Shaping a nanobody against a high-potential iron-sulfur protein

We start with a nanobody of 123 residues whose three binding loops, CDR1 to CDR3, rest against a high-potential iron-sulfur protein from Betaproteobacteria. Every structure and binding effect here is computed, and none has been tested experimentally.

Target: MQTSRRQFMIVAASLASSAALLSKESQAAEMLSESDPTAQTLGYKENATKVDKAKFPKYQAGEACDNCSLYQGKAGAANGPCPIYAGKLVAAKGWCNAYVKKA

Starting nanobody: QVQLVETGGGLVQAGGSLRLSCVASGGNFRIVQMGWFRQAPGKERDFVAGIIFRVDVAYYQDSVKGRFTISRDNAKNTVYLQMNSLKPEDTAVYYCKALWLTRDSKRKVGEVWGRGTLVTVSS

In silico complex, binder last:
Amino acid sequence: MQTSRRQFMIVAASLASSAALLSKESQAAEMLSESDPTAQTLGYKENATKVDKAKFPKYQAGEACDNCSLYQGKAGAANGPCPIYAGKLVAAKGWCNAYVKKA
Amino acid sequence: QVQLVETGGGLVQAGGSLRLSCVASGGNFRIVQMGWFRQAPGKERDFVAGIIFRVDVAYYQDSVKGRFTISRDNAKNTVYLQMNSLKPEDTAVYYCKALWLTRDSKRKVGEVWGRGTLVTVSS
Repeated sequence: MQTSRRQFMIVAASLASSAALLSKESQAAEMLSESDPTAQTLGYKENATKVDKAKFPKYQAGEACDNCSLYQGKAGAANGPCPIYAGKLVAAKGWCNAYVKKA
Repeated sequence: QVQLVETGGGLVQAGGSLRLSCVASGGNFRIVQMGWFRQAPGKERDFVAGIIFRVDVAYYQDSVKGRFTISRDNAKNTVYLQMNSLKPEDTAVYYCKALWLTRDSKRKVGEVWGRGTLVTVSS
């Protein structure tokens, strides 16, 4: 089972590499990874309800990227750009410690 | 509008230290984040360090962690970059960048760059 999941991930990566060889532009706005070092420092989660409140005590329930002043995604979209992360896409229901409530 | 002025660049020998300053002025805006970027000759402008004003949280590119410290003056819209243990590879023009919000109900995001300050680290 573990080997099968790793084989699947390798095959998926290979298919993505094949798509890149077929002229996939690598930067139709990249999705921010929770493992990104800046994202980890700012406590970014794709699902705000999973924020580590002990580490990020300023988080309040209901805060999310789609109600953040910095978020540049369209209303109703699942994700959108954030200037904190150089325009990388953040999940609309995510959160990070740079959060600024919309007026 | 918001303007940034960097100071503190210069020539220093490897192993030395410099402290850069960036002062934001000229507006009725809320600064959200300030940071430092650098551009070596023939290279793209690279992120160095940033600080989020609301929570006073700093973050760094891995290559400068432990050597550089970003900080700010709470009474002023000023950030500092303390650069220790400088290496020749740190030679670059250092640019300050700020993200700001308008104070009206629309909360529009703005971005501004300084003109840069040259840091030269000699071997």

Numbering runs sequentially along each chain, without an antibody scheme. In CDR1, V32 and Q33 meet target L70 and I84. CDR2 spans target T38, T41 and L42, in a helix, and loop residues K58, N97, A98 and Y99. CDR3 covers target S69, L70, P83, V100, K101 and A103. Each round mutates the best nanobody so far, the parent, and is compared with it.

Round 1 changes Q to D at position 33, against target I84, and W to F at position 100, which has no lasting contact. Which way does predicted binding move?

Result: Upward, and this becomes the parent. D33 still touches target I84 and F100 stays clear, so the contacts do not explain the gain.

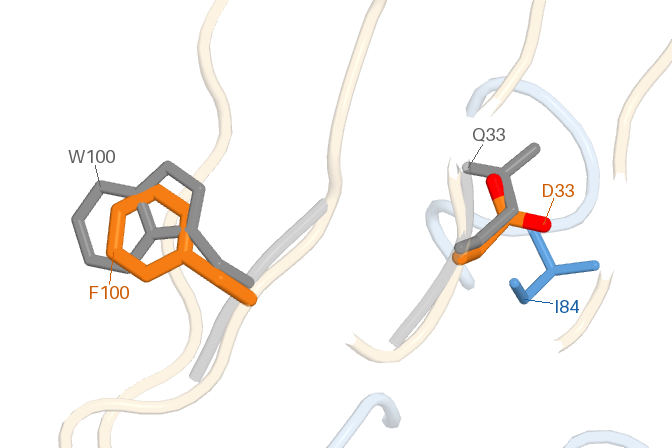
Q to D at 33 and W to F at 100 with target I84, old side chains in gray, new in orange and target residues in blue. The close-ups each come from a single predicted structure, whose polar contacts are dashed; the text goes by what most predictions agree on, which may be fewer bonds.

Round 2 changes V to A at position 55, touching target K58 and N97, and Y to T at position 59, touching target T38 and T41. Is the predicted effect on affinity positive, negative or null?

Result: Strongly negative. The variant cannot be placed reliably. Both side chains shrink, perhaps leaving CDR2 too little contact surface.

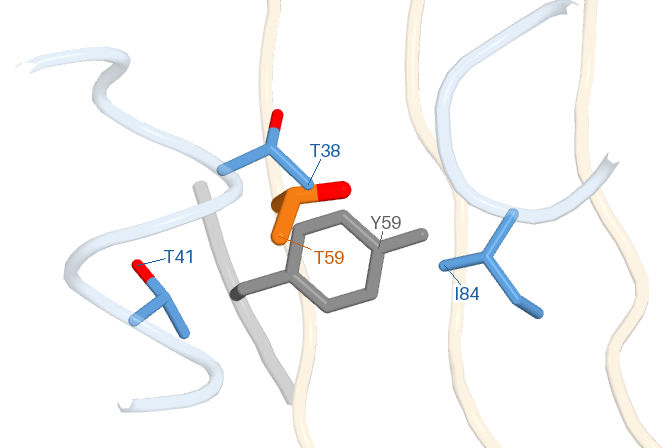
Y to T at 59, with target T38, T41 and I84.

Round 3 changes R to W at position 54 and R to E at position 107. R54 hydrogen-bonds to the backbone of target N97 and Y99, near the similarly charged K58. R107 bonds to target K101's backbone and touches A103. Would this make the binder better?

Result: Probably not; it looks far worse, with no dependable pose. Glutamate cannot donate arginine's hydrogen bonds, and tryptophan may fit poorly.

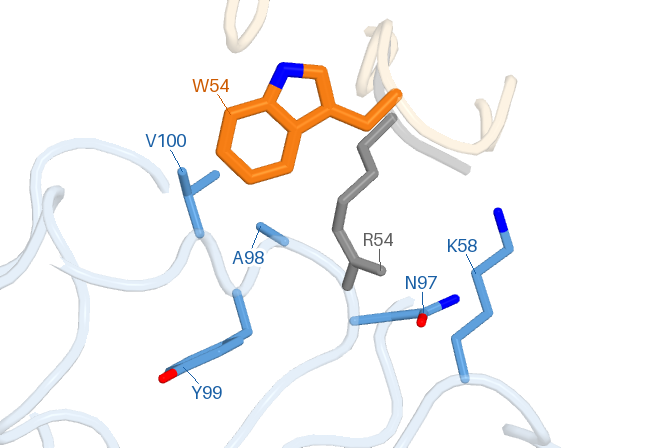
R to W at 54, laid onto the parent's pose, with target K58 and N97 to V100.

Round 4 changes R to F at position 54, the backbone-bonding arginine, and V to I at position 55, beside target K58 and N97. In which direction does modeled binding go?

Result: Sharply downward. The pose is uncertain, so no contacts tell us why. The larger hydrophobic pair may not suit this parent's loops.

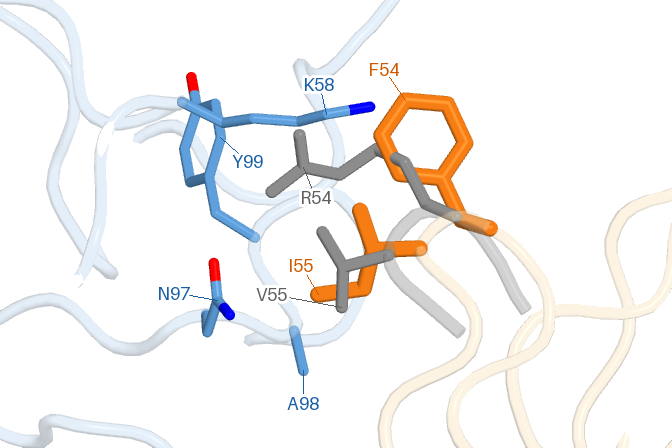
R to F at 54 and V to I at 55, laid onto the parent's pose, with target K58 and N97 to Y99.

Round 5 pairs R to F at position 54, again the arginine bonded to target N97 and Y99, with E to V at position 111, which lacks a steady contact. Is the computed effect positive, negative or null?

Result: Strongly negative. F54 lies against target K58, A98, Y99 and V100, V111 stays clear, and V55 loses target N97. On this parent, the ring's packing may not repay what is lost.

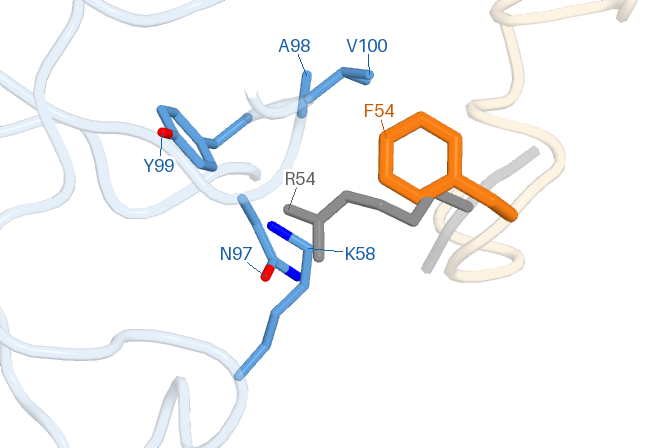
R to F at 54, the parent laid onto the new pose, with target K58 and N97 to V100.

Round 6 changes R to K at position 54, near target K58, and S to L at position 105, which grazes target A103. Would these improve the binder?

Result: Probably not; it looks far worse. Neither new residue holds a contact, the pose shifts, and binder I52 loses target L42. Positive charge alone seems a poor substitute for arginine's forked hydrogen-bonding group.

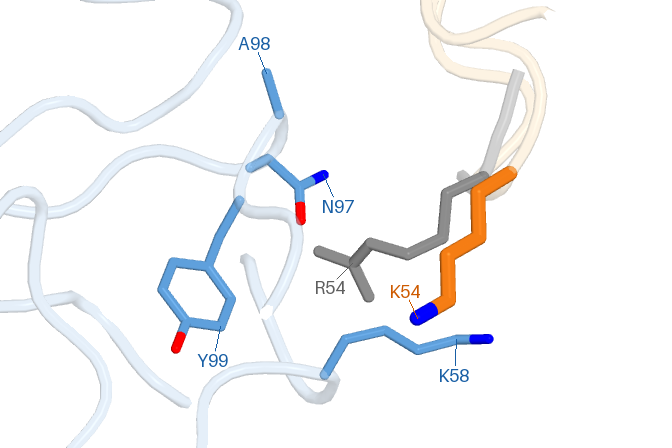
R to K at 54, with target K58 and N97 to Y99.

Round 7 changes V to Y at position 32, against target L70, and R to M at position 107, bonded to target K101. Where does predicted binding head?

Result: Steeply down, without a trustworthy pose. Tyrosine may crowd a valine-sized space, and methionine cannot supply the hydrogen bond.

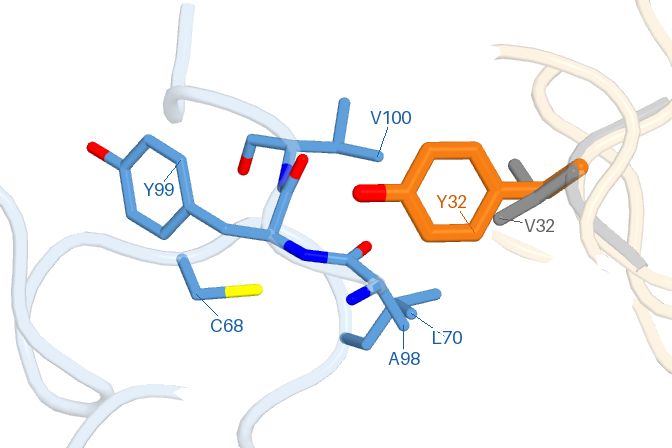
V to Y at 32, laid onto the parent's pose, with target C68, L70 and A98 to V100.

Round 8 changes F to L at position 53, which has no stable contact, and L to V at position 99, touching target P83 and I84. Is the expected effect on affinity positive, negative or null?

Result: Positive, and both mutations carry forward. L53 stays clear and V99 keeps only target P83. Yet binder I52 gains target I84, binder K97 hydrogen-bonds to target P83's backbone, and binder L101 picks up target L70. Smaller side chains may let their neighbors settle closer.

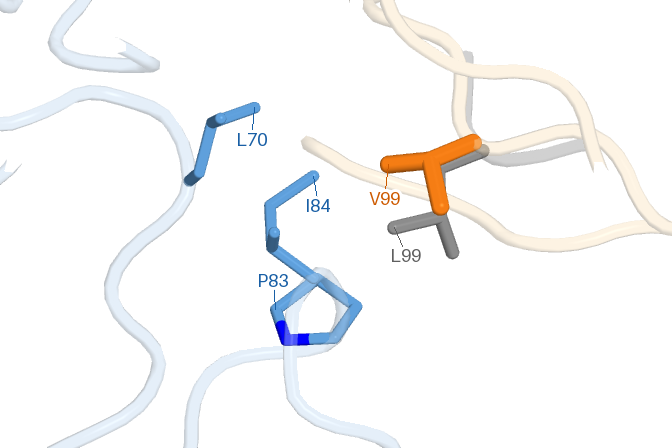
L to V at 99, with target L70, P83 and I84.

Round 9 changes I to P at position 52, S to G at position 105 and R to G at position 107. I52 touches target L42, I84 and A98, S105 brushes target A103, and R107 holds target K101 and A103. Would the binder be better?

Result: Probably not; it looks far worse, and its placement is unresolved. Proline may distort a central hydrophobic contact, while two glycines remove side chains and could loosen CDR3.

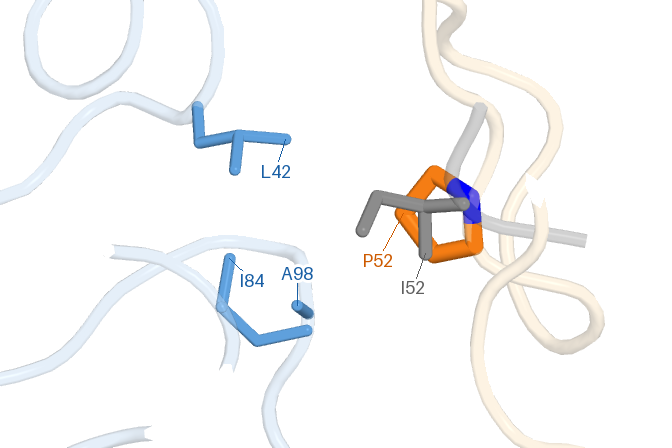
I to P at 52, with target L42, I84 and A98.

Round 10 changes R to T at position 30, just reaching target V100, and D to R at position 33, against target I84. Which way does computed binding shift?

Result: Far downward. T30 has no lasting contact, and R33 hydrogen-bonds to target I84's backbone in a different pose. The long arginine may displace the nanobody, so a new bond need not mean a gain.

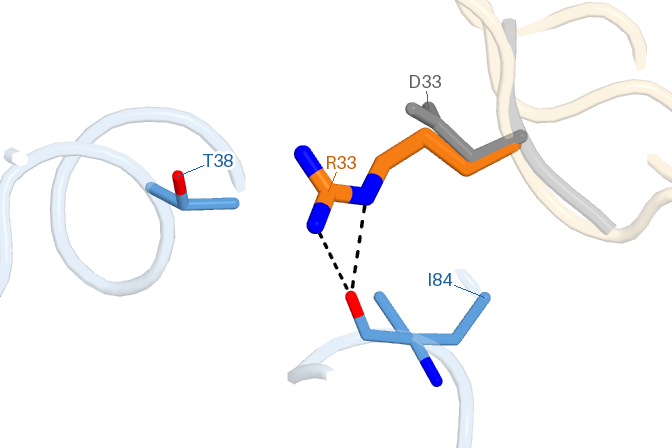
D to R at 33, the parent laid onto the new pose, with target T38 and I84.

Round 11 changes I to E at position 52, amid target L42, I84 and A98, and V to F at position 109, against target L70 and Q72. Is the predicted effect positive, negative or null?

Result: Strongly negative, with no reliable pose. Burying a charge among nonpolar residues is usually costly, and the ring may be too large.

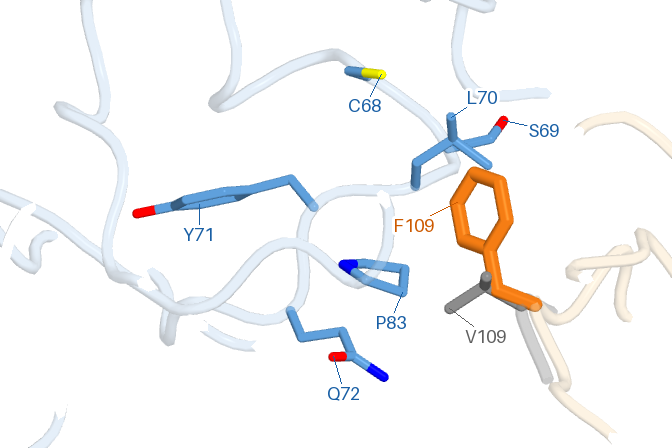
V to F at 109, laid onto the parent's pose, with target C68 to Q72 and P83.

Round 12 changes Y to L at position 59, against target T38 and T41, and E to D at position 111, now touching target P83. Would this give a better binder?

Result: Probably not; it looks far worse, and the pose is in doubt. Leucine lacks the flat ring lying along the helix, and aspartate may fall short of the proline.

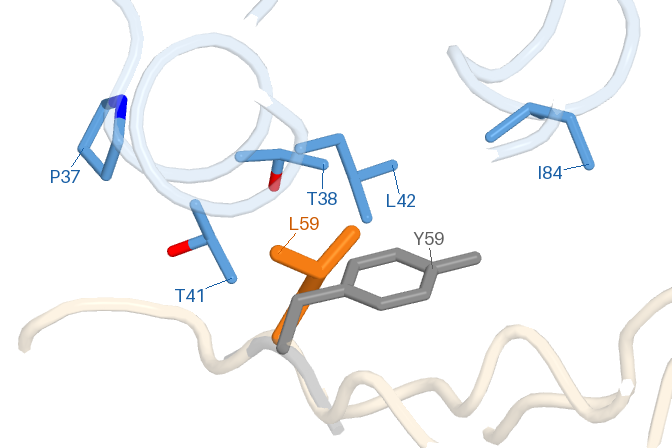
Y to L at 59, laid onto the parent's pose, with target P37, T38, T41, L42 and I84.

Round 13 changes R to F at position 54, bonded to target N97 and Y99, and V to I at position 55, touching target K58 and N97. What is the direction of predicted binding?

Result: Upward, giving a new parent. F54 rests on target A98 and V100, I55 keeps valine's partners, and binder D62 gains target P37. Binder L101 loses target V100, and R107 loses its hydrogen bond. Nonpolar packing and relief of repulsion from target K58 may help. The same pair fared badly in round 4, before L53 and V99 arrived, so its value apparently depends on the surrounding loops.

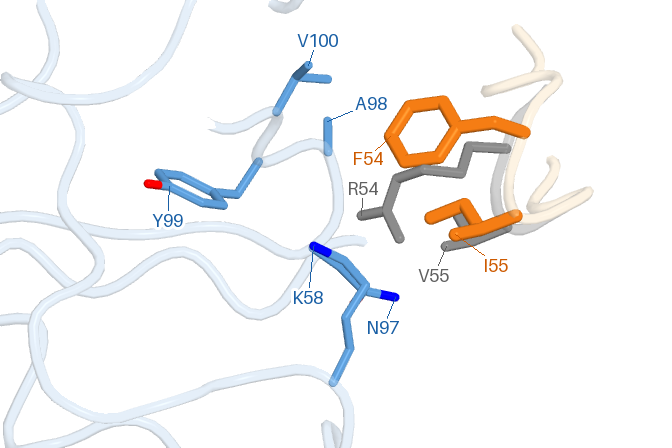
R to F at 54 and V to I at 55, with target K58 and N97 to V100.

Round 14 changes V to W at position 99, against target P83, and R to W at position 107, against target A103. Is the modeled effect on affinity positive, negative or null?

Result: Strongly negative. No convincing pose emerges, possibly because CDR3 has no room for so much bulk.

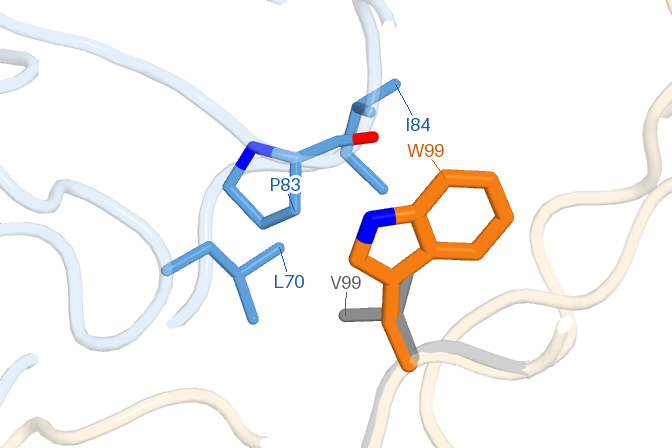
V to W at 99, laid onto the parent's pose, with target L70, P83 and I84.

Round 15 changes F to V at position 29 and K to R at position 108, both without steady contacts, and E to V at position 111, touching target P83. Would the binder improve?

Result: Probably, yes, and all three join the parent. V29 and R108 stay clear, and V111 only skims target P83. The contacts offer no explanation.

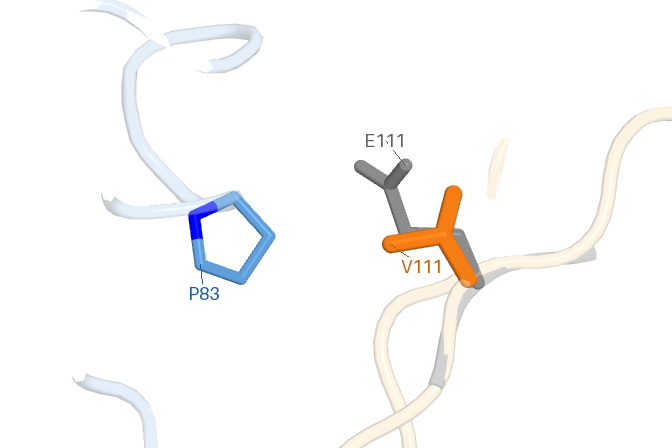
E to V at 111, with target P83.

Round 16 changes Y to R at position 59, against target T38 and T41, and V to I at position 99, against target P83. Which way does expected binding move?

Result: Downward. I99 adds target I84, but R59 keeps only target T38, and binder D62 loses target P37. A flexible arginine may cover the helix less well than a ring.

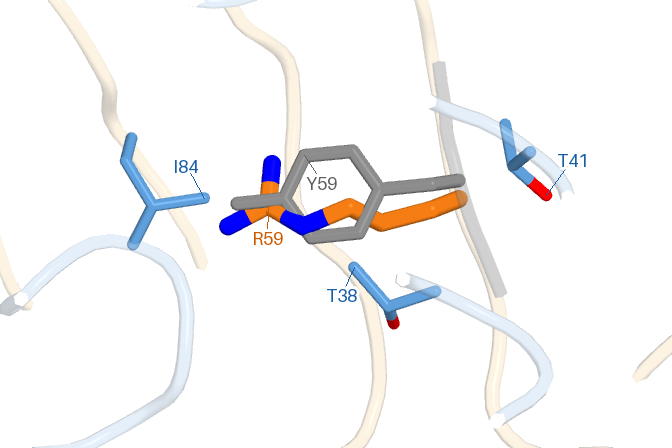
Y to R at 59, with target T38, T41 and I84.

Round 17 changes V to F at position 99, touching target P83, and V to W at position 111, at that proline's edge. Is the predicted effect positive, negative or null?

Result: Strongly negative, with no settled pose. Two large rings probably overcrowd the space around target P83.

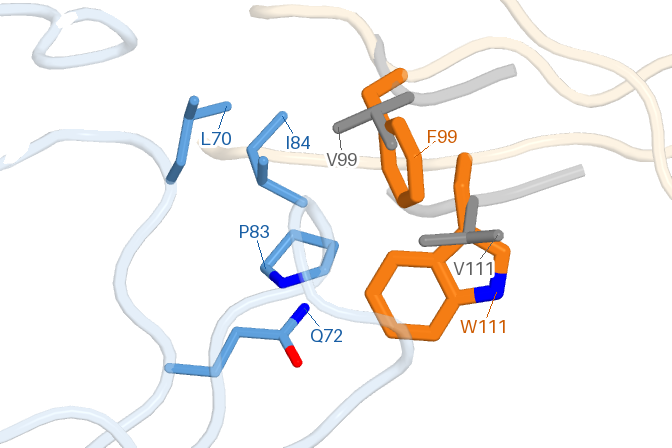
V to F at 99 and V to W at 111, laid onto the parent's pose, with target L70, Q72, P83 and I84.

The best design comes from round 15 and carries the mutations of rounds 1, 8, 13 and 15. Its modeled interface is confident, and its predicted binding is far better than the start's.

Final nanobody: QVQLVETGGGLVQAGGSLRLSCVASGGNVRIVDMGWFRQAPGKERDFVAGIILFIDVAYYQDSVKGRFTISRDNAKNTVYLQMNSLKPEDTAVYYCKAVFLTRDSKRRVGVVWGRGTLVTVSS

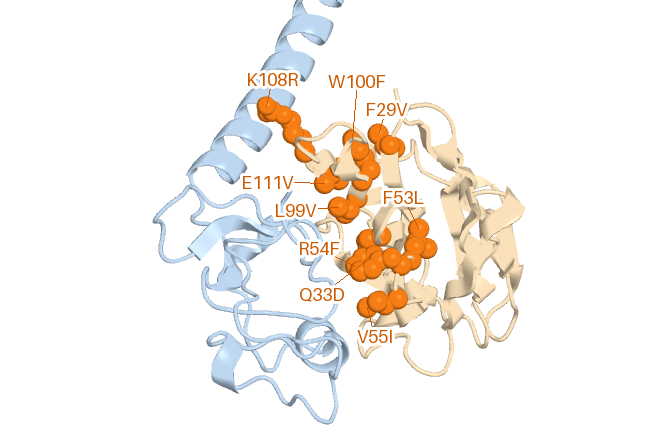
The whole final complex, target pale blue and binder pale orange, with side chains that differ from the start as orange spheres.

What does this target want? Mutations always came in groups, so single-position preferences are inferences. The predictions favor compact hydrophobic side chains at the center: binder I52 against target L42, I84 and A98, V99 against target P83, and V32, L101 and V109 around target L70. Binder D33 meets target I84, K97 bonds to target P83's backbone, and framework F37 touches target A86.

At the edges, they favor binder Y59's ring along target T38 and T41, D62 by target P37, and R107 against target A103. With L53 and V99 in place, they favor F54 on target A98 and V100, and I55 by target K58 and N97. They argue against large rings at binder positions 32, 99, 109 and 111, proline or charge at 52, arginine at 33, and replacing Y59 or R107.